The starting design is an 84-residue minibinder that sits against a bacterial DUF2283 domain-containing protein, pairing its third strand with a target strand and laying its second helix across a hydrophobic patch. All the structures and binding outcomes here come from prediction, and none has been measured.

Target: MKISYDKEVDALSIIFAETTVTTKHLAEGIAADFDRDGRLVGLEILDASSRLGSDETFRTLEVAGVG

Starting binder: MERESREERRRRREREFLEELKDIKFKPAFLEDERDGVPYLGLGFPVEDYYFVVWFRDEDGDEEFYKALRILRNLAEILEEVLQ

Structure prediction before any mutation:
């Protein structure tokens, strides 16, 4: 599981699992990756500082597996 | 000499957090941790097999709490749209 933020393009990427994915693009600069079972396995957010309200807080965001 | 105690501040922040996110589809949780002897508070919720948390230090001012709250709420709204 990996969170990365690209400050040059203001893009936040969250990868929950590395597997074969189907990507869906939302009209709002949001893309989501789904595995073949339809489970969310990735999320990409453009203009992330504006959408989430802070350019500094991505360091404090964590994602963990429940099990 | 009316000062909010650490415990009163924690309860207020927990109350405000839970009220702000009472209408999202995910179950919000107010979390505590300690990292290298420094107490932290976490605002989180589960999504499928994963848990999203924004951490800030207990000693941080309310400005940091409200920043964390906004990030988590906005992320919850994005995830609700993605998972419809």
């Amino acid at each position: 599981m990996k969170i990365s933020y690209d400050k040059e393009v203001d893009a936040l990427s969250i990868i929950f699992a590395e597997t074969t994915v189907t990507t869906k693009h939302l009209a709002e600069g949001i893309a989501a990756d789904f595995d073949r079972d339809g489970r969310l396995v990735g999320l990409e957010i453009l203009d992330a500082s504006s959408r989430l309200g802070s350019d500094e807080t991505f360091r404090t965001l964590e994602v963990a597996g429940v099990g | 000499m009316e000062r909010e105690s650490r415990e009163e501040r924690r309860r207020r922040r927990e109350r405000e957090f839970l009220e702000e996110l009472k209408d999202i589809k995910f179950k919000p949780a107010f979390l505590e941790d300690e990292r290298d002897g420094v107490p932290y508070l976490g605002l989180g919720f589960p999504v499928e097999d994963y848990y999203f948390v924004v951490w800030f230090r207990d000693e941080d001012g309310d400005e940091e709490f409200y920043k964390a709250l906004r990030i988590l709420r906005n992320l919850a709204e994005i995830l609700e749209e993605v998972l419809q």

Binder residues Asp49, Tyr51, Val53 and Trp55 make backbone hydrogen bonds with target Val66, Ala64, Glu62 and Thr60, respectively. Between them, Tyr50 and Phe52 rest on target Phe16, and Val54 on target Leu61. Along the binder's helix, Ile71 and Asn74 meet target Leu52, Ile78 meets target Ile30 and Ile45, and Val82 meets target Leu26, Ala32 and Leu40. Mutations are always in the binder, and each variant is made from and compared with the best design so far, the parent sequence.

What Arg35→Ser + Phe52→Leu + Ile78→Glu does to predicted binding is weaken it severely, leaving no reliable pose. In the parent, Arg35 forms a salt bridge with target Glu62, while Phe52 and Ile78 make hydrophobic contacts. Burying a carboxylate against target Ile30 and Ile45 is a plausible cause, though the mutations aren't separated here.

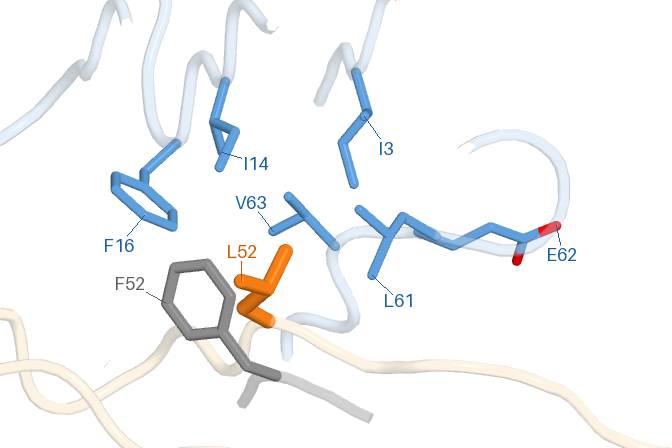
Phe52→Leu near target Ile14, Phe16 and Val63, with the old side chain gray, the new one orange and target residues blue. Throughout, dashed lines are the polar contacts of just the one model drawn; only those that persist from model to model count as bonds in the text.

Carrying Tyr51→Leu + Trp55→Tyr + Ile71→Val, the binder forms a modelled interaction that roughly matches that of the parent sequence. Positions 51 and 55 keep their strand pairing, which uses backbone atoms, and the smaller Val71 still reaches target Leu52 and Thr57. The hydrogen bond from position 55 to target Glu62 goes, with no apparent net cost.

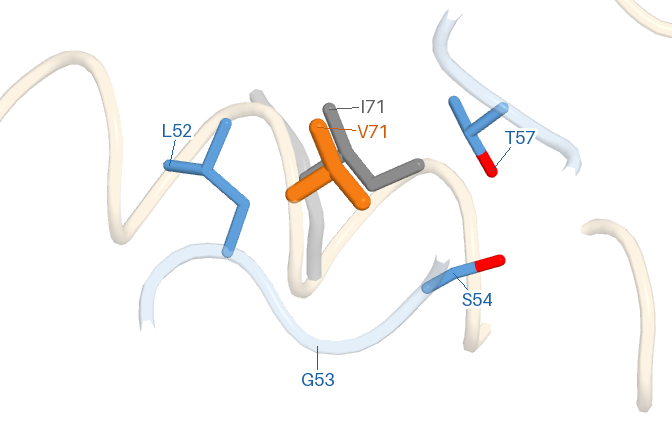
Ile71→Val beside target Leu52, Gly53 and Thr57.

For the Leu79→Arg variant, the computed result is a large loss of binding, with no dependable placement on the target. Leu79, on the binder's helix, only grazes target Leu40 and Leu43. Even so, those neighbours are hydrophobic, and a long, charged arginine probably finds neither room nor a partner among them.

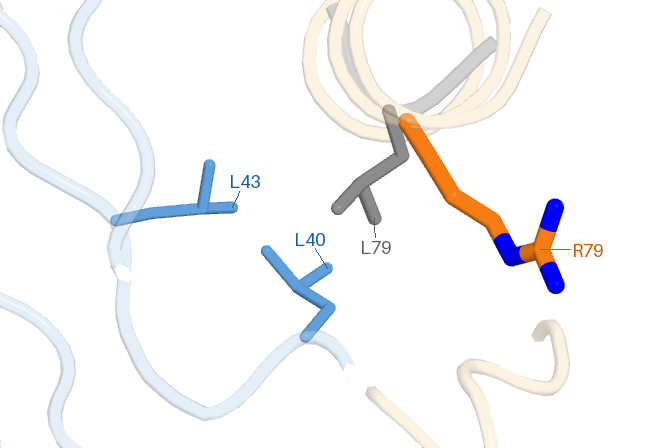
Leu79→Arg with target Leu40 and Leu43.

Asp49→Tyr + Tyr50→His + Phe52→Leu leaves predicted binding about where it is. Position 49 loses its backbone bond to target Val66, while His50 keeps target Met1 and Phe16 and adds Val63. The leucine at 52 trades target Phe16 and Val63 for Ile14 and Leu61. Gains and losses may simply cancel.

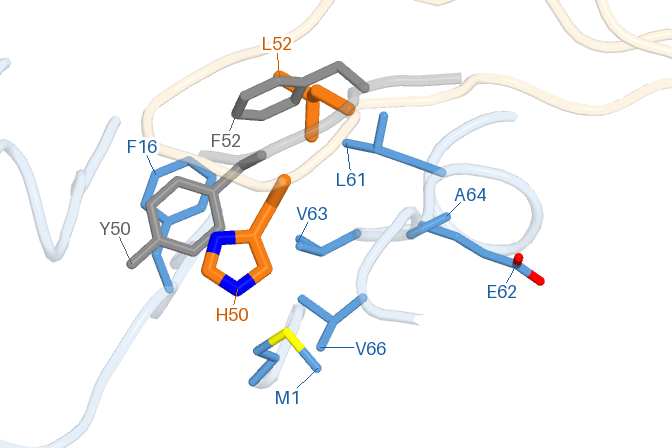
Tyr50→His + Phe52→Leu among target Met1, Phe16, Leu61 and Val63.

With Trp55→His, the binder is expected to hold the target about as well as the parent does. Histidine keeps the backbone bond to target Thr60 and a hydrogen bond to target Glu62. It gives up the larger ring's packing against that glutamate, which suggests this packing contributes little.

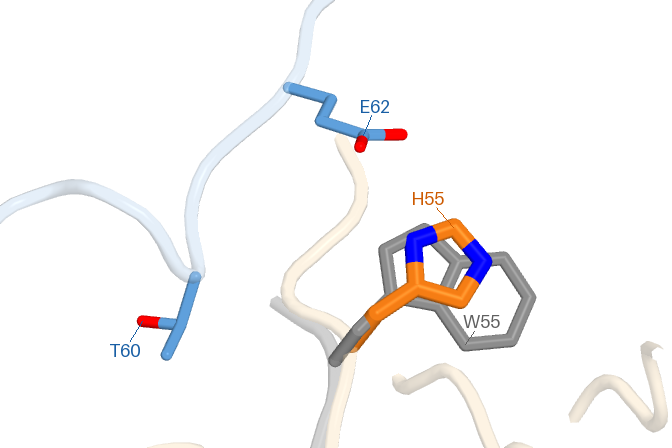
Trp55→His next to target Thr60 and Glu62.

For Arg35→Glu, the prediction is near parity with the parent sequence. Reversing this charge on the binder's first strand removes the salt bridge to target Glu62 and leaves no lasting contact. The bridge appears dispensable, as ion pairs often are when water can solvate both partners.

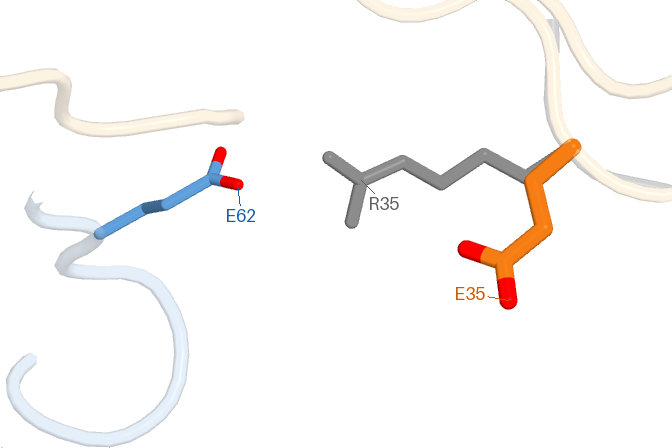
Arg35→Glu and target Glu62.

What Glu81→Phe does to predicted binding is strengthen it, and this variant becomes the parent sequence. The glutamate has no stable target contact, whereas phenylalanine reaches from the helix onto target Leu26 and Ala27. The ring likely extends the buried hydrophobic surface, outweighing the contact that binder Val82 loses with target Ala32.

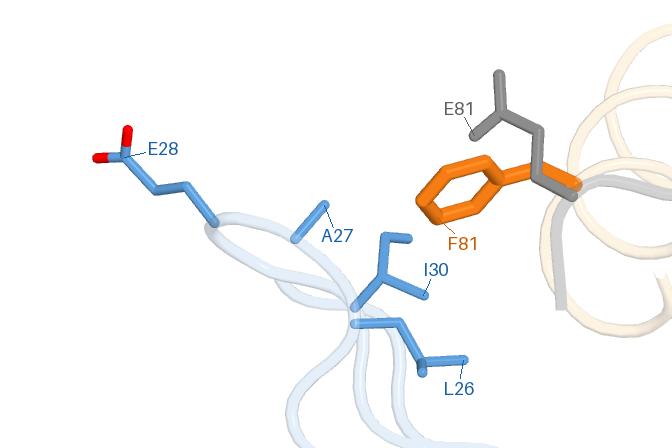
Glu81→Phe by target Leu26, Ala27 and Ile30.

Carrying Phe52→Ile, the binder forms a much stronger computed interaction, so this mutation is kept too. The strand residue stays on target Phe16 and lets go of Val63. Elsewhere, binder Glu48 settles against target Leu40, and binder Ile71 gains a backbone bond to target Leu52. A β-branched side chain suits a strand and may let the binder seat better, but the contacts alone don't explain so large a gain.

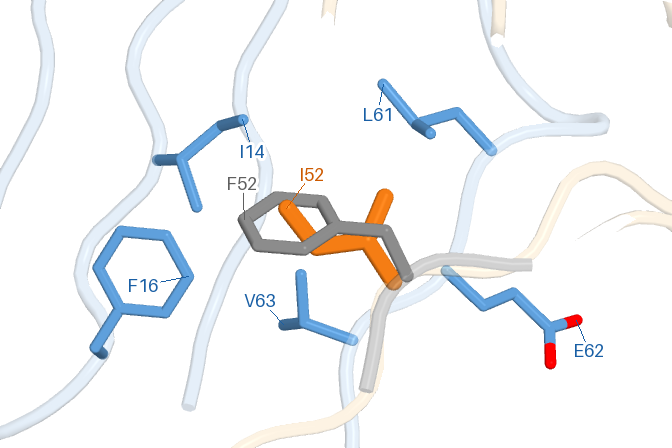
Phe52→Ile among target Ile14, Phe16, Leu61 and Val63.

For Asp49→Ile + Arg70→Phe + Val82→Leu, the result is a heavy loss in predicted binding, and no trustworthy complex emerges. In the current parent, Asp49 forms a salt bridge with target Arg39, Arg70 lies against target Gly53, and Val82 touches target Leu26. Lost charge pairing or crowding along the helix could contribute, but the blame can't be assigned.

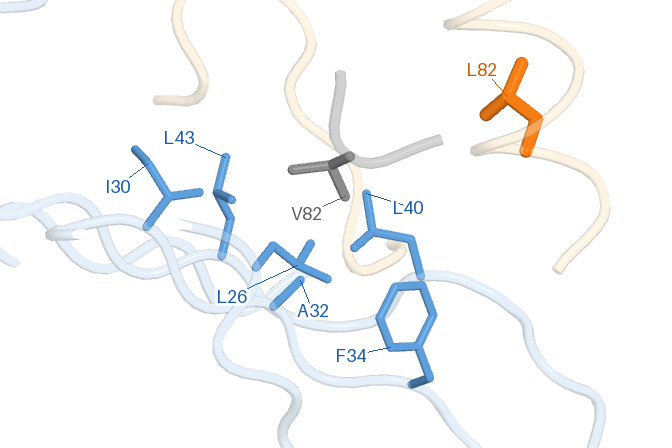
Val82→Leu, overlaid on the parent's pose, near target Leu26, Ala32 and Leu40.

Pro46→Ile + Tyr51→Leu + Val54→Lys strengthens modelled binding, and all three pass into the parent sequence. Where Val54 simply leans on target Thr60, lysine hydrogen-bonds to it, lies along target Leu61 and forms a salt bridge with target Asp55. Ile46 only brushes target Val66, and Leu51 keeps the backbone bond to target Ala64. Lysine's greasy stem and charged tip make an attractive explanation, but no variant isolates it.

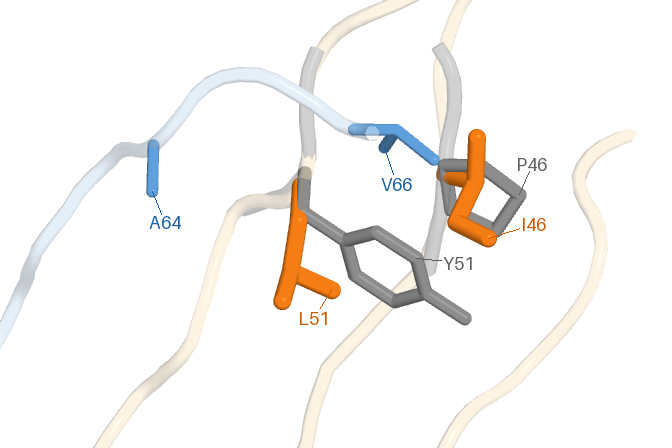
Pro46→Ile + Tyr51→Leu with target Ala64 and Val66.

With Glu48→Gln + Leu51→Glu + Phe81→Glu, the predicted interaction is weaker than the parent's. Gln48, in a loop, gains contact with target Arg39 and Leu40, and Glu51 preserves the strand pairing. Glu81, however, hardly reaches target Leu26 and loses Ala27. Since this undoes a mutation that helps by itself, removing the ring is the likeliest cause.

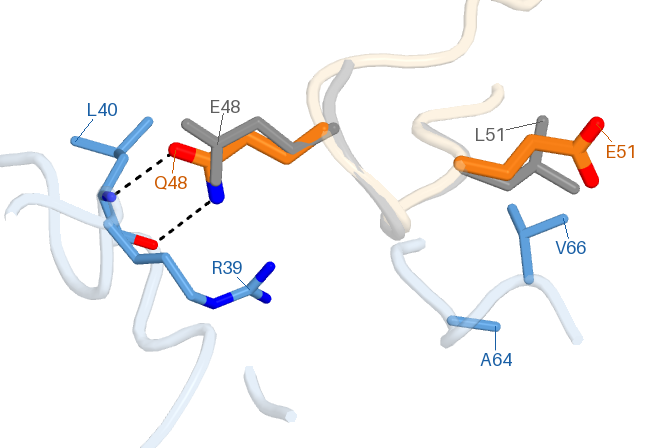
Glu48→Gln + Leu51→Glu near target Arg39, Leu40 and Ala64.

The Asp49→Asn variant comes out about level with the parent in computed binding. The neutral amide gives up the salt bridge to target Arg39 but retains the backbone bond to target Val66, so the charge on this loop residue seems unnecessary.

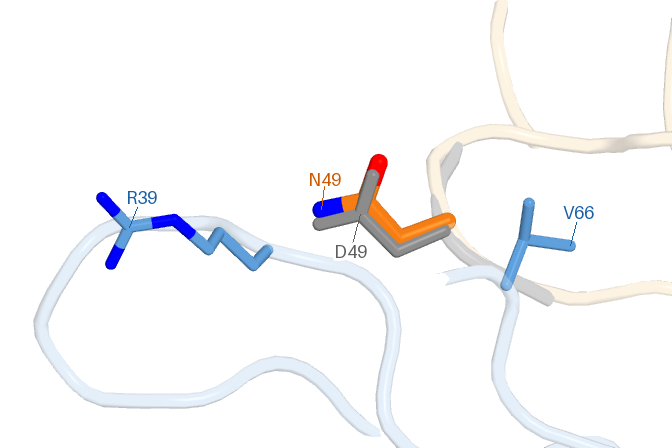
Asp49→Asn with target Arg39 and Val66.

What Tyr50→Arg + Trp55→Tyr + Ile71→Phe does to expected binding is weaken it. Arg50 loses the tyrosine's contact with target Met1 and brings a positive charge close to target Arg39. Tyr55 drops the hydrogen bond to target Glu62, and Phe71 exchanges target Gly53 for Leu61. Tyr55 is tolerated in an earlier combination, so repulsion at 50 or bulk at 71 looks more suspect.

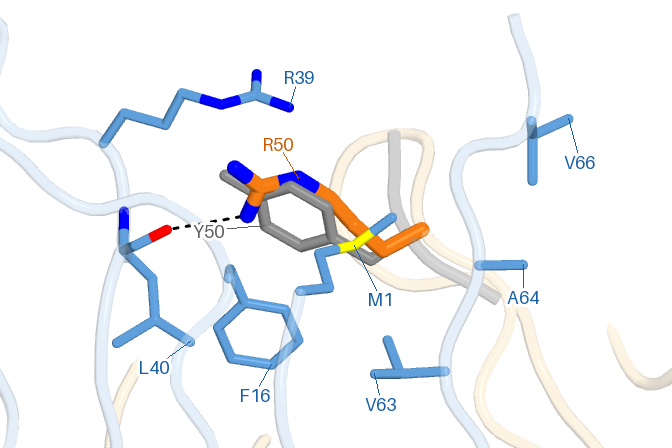
Tyr50→Arg among target Met1, Phe16 and Arg39.

Carrying Val82→Ile, the binder roughly matches the parent's predicted affinity. Isoleucine keeps target Leu26 and adds Ile30, Ala32 and Leu43, while binder Ile78 loses its contact with target Leu43. The neighbouring helix residues may just be sharing out the same surface differently, and the parent keeps valine.

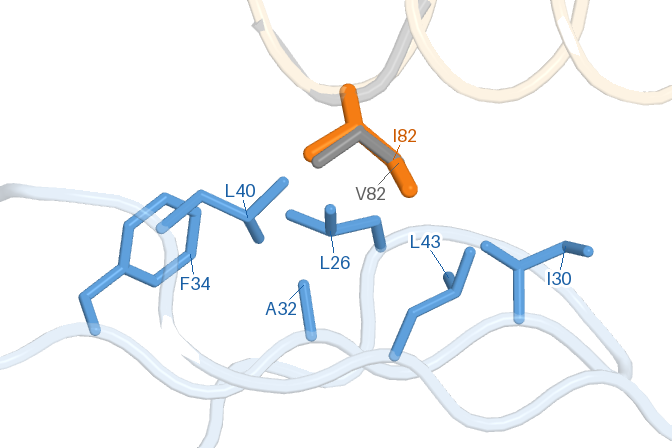
Val82→Ile by target Leu26, Ile30, Ala32 and Leu43.

For Ile78→Leu, the modelled result is again approximate parity. Leucine still covers target Ile30 and Ile45, though no longer Leu43. This patch apparently accepts either branching pattern in an aliphatic side chain of this size.

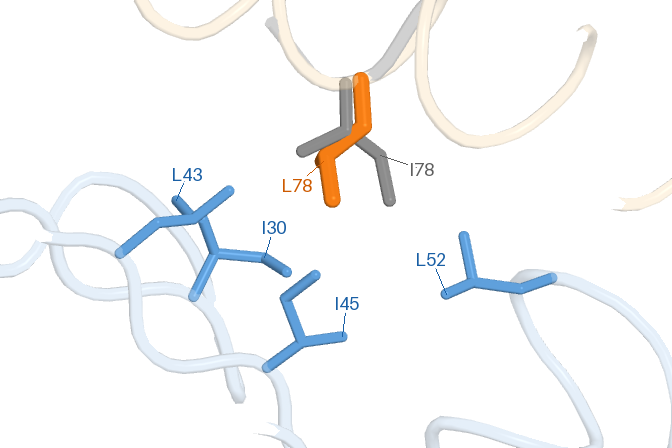
Ile78→Leu with target Ile30, Leu43 and Ile45.

Asn74→Tyr weakens predicted binding. The asparagine hydrogen-bonds to the backbone of target Arg51 and Leu52, in a short helix. Tyrosine lies against both and bonds to Arg51, but the backbone bonds disappear, and binder Ile71 comes off target Leu52, Gly53 and Phe58. The ring probably disrupts a close fit that the small amide allows.

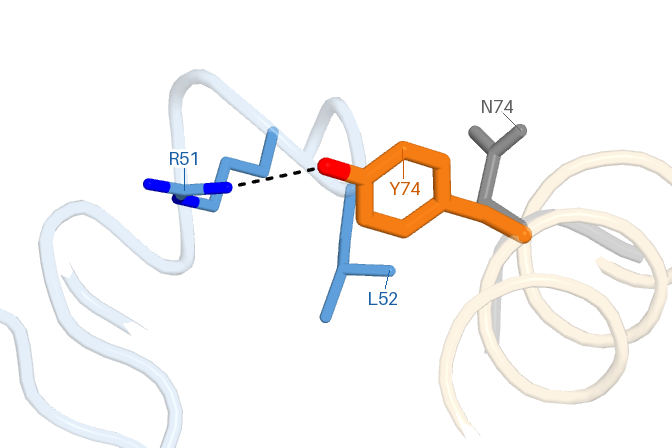
Asn74→Tyr beside target Arg51 and Leu52.

With Val82→Tyr, the computed interaction is far weaker than the parent's. Tyrosine keeps target Leu26 and adds Ala27 and Ile30, but binder Ile78 loses target Leu43 and Ile45, and binder Phe81 loses target Leu26. The bulky ring seems to prop the helix away from the patch, gaining contacts at its neighbours' expense.

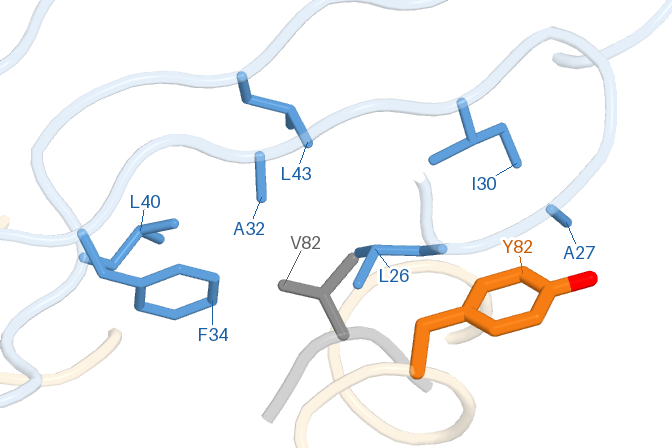
Val82→Tyr near target Leu26, Ala27 and Ile30.

For Ile52→Arg + Ile78→Phe + Phe81→Val, the prediction is a steep loss of binding, without a credible pose to inspect. The variant puts a charge where the parent touches target Phe16, adds bulk opposite target Ile30 and Ile45, and removes the ring from target Leu26 and Ala27. Any of these could hurt.

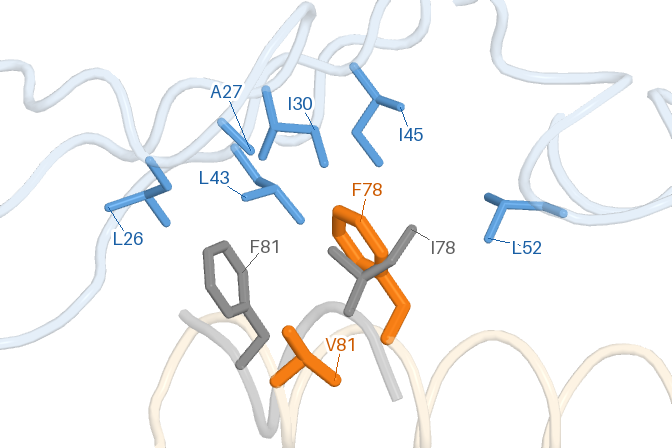
Ile78→Phe + Phe81→Val with target Leu26, Ala27, Ile30 and Ile45.

What Ile52→His does to modelled binding is weaken it drastically, so that the binder has no well-defined position. Isoleucine offers target Phe16 a purely nonpolar surface, while histidine would presumably bury ring nitrogens there without hydrogen-bond partners. That fits phenylalanine, leucine and isoleucine each being able to support a complex at this position.

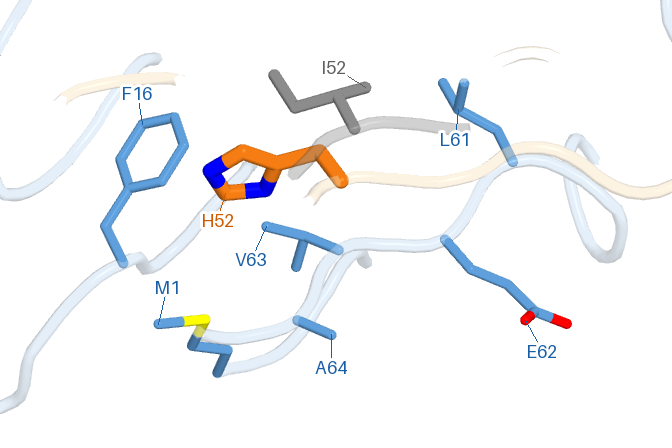
Ile52→His, overlaid on the parent's pose, near target Phe16, Leu61 and Val63.

The best design overall carries Pro46→Ile + Tyr51→Leu + Phe52→Ile + Val54→Lys + Glu81→Phe. It is predicted to bind far better than the starting design, through a confidently modelled interface.

Final binder: MERESREERRRRREREFLEELKDIKFKPAFLEDERDGVPYLGLGFIVEDYLIVKWFRDEDGDEEFYKALRILRNLAEILEFVLQ

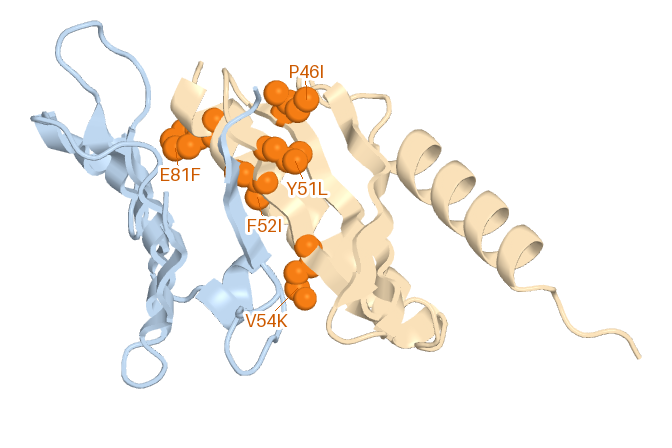
The whole final complex, with the target pale blue, the binder pale orange and side chains that differ from the start as orange spheres.

For this target, the predictions favor a paired strand beside a closely fitting hydrophobic helix. Binder positions 49, 51, 53 and 55 supply the backbone pairing, with some freedom of side chain at 49, 51 and 55. Position 52 wants a nonpolar residue against target Phe16, and isoleucine is the best tried. Tyrosine, or apparently histidine, suits position 50. Lysine at 54, reaching target Asp55, belongs to a favorable combination, whereas the salt bridges from positions 35 and 49 look optional.

On the binder's helix, the predictions favor an aliphatic residue at 71, asparagine at 74 to bond with the target backbone, isoleucine or leucine at 78, leucine at 79, phenylalanine at 81, and valine or isoleucine at 82. They argue against polar or charged side chains at 52 and 79 and against tyrosine at 74 or 82. Less certainly, since the evidence comes from combinations, they also disfavor charge or extra bulk at 78 and a positive residue at 50, next to target Arg39.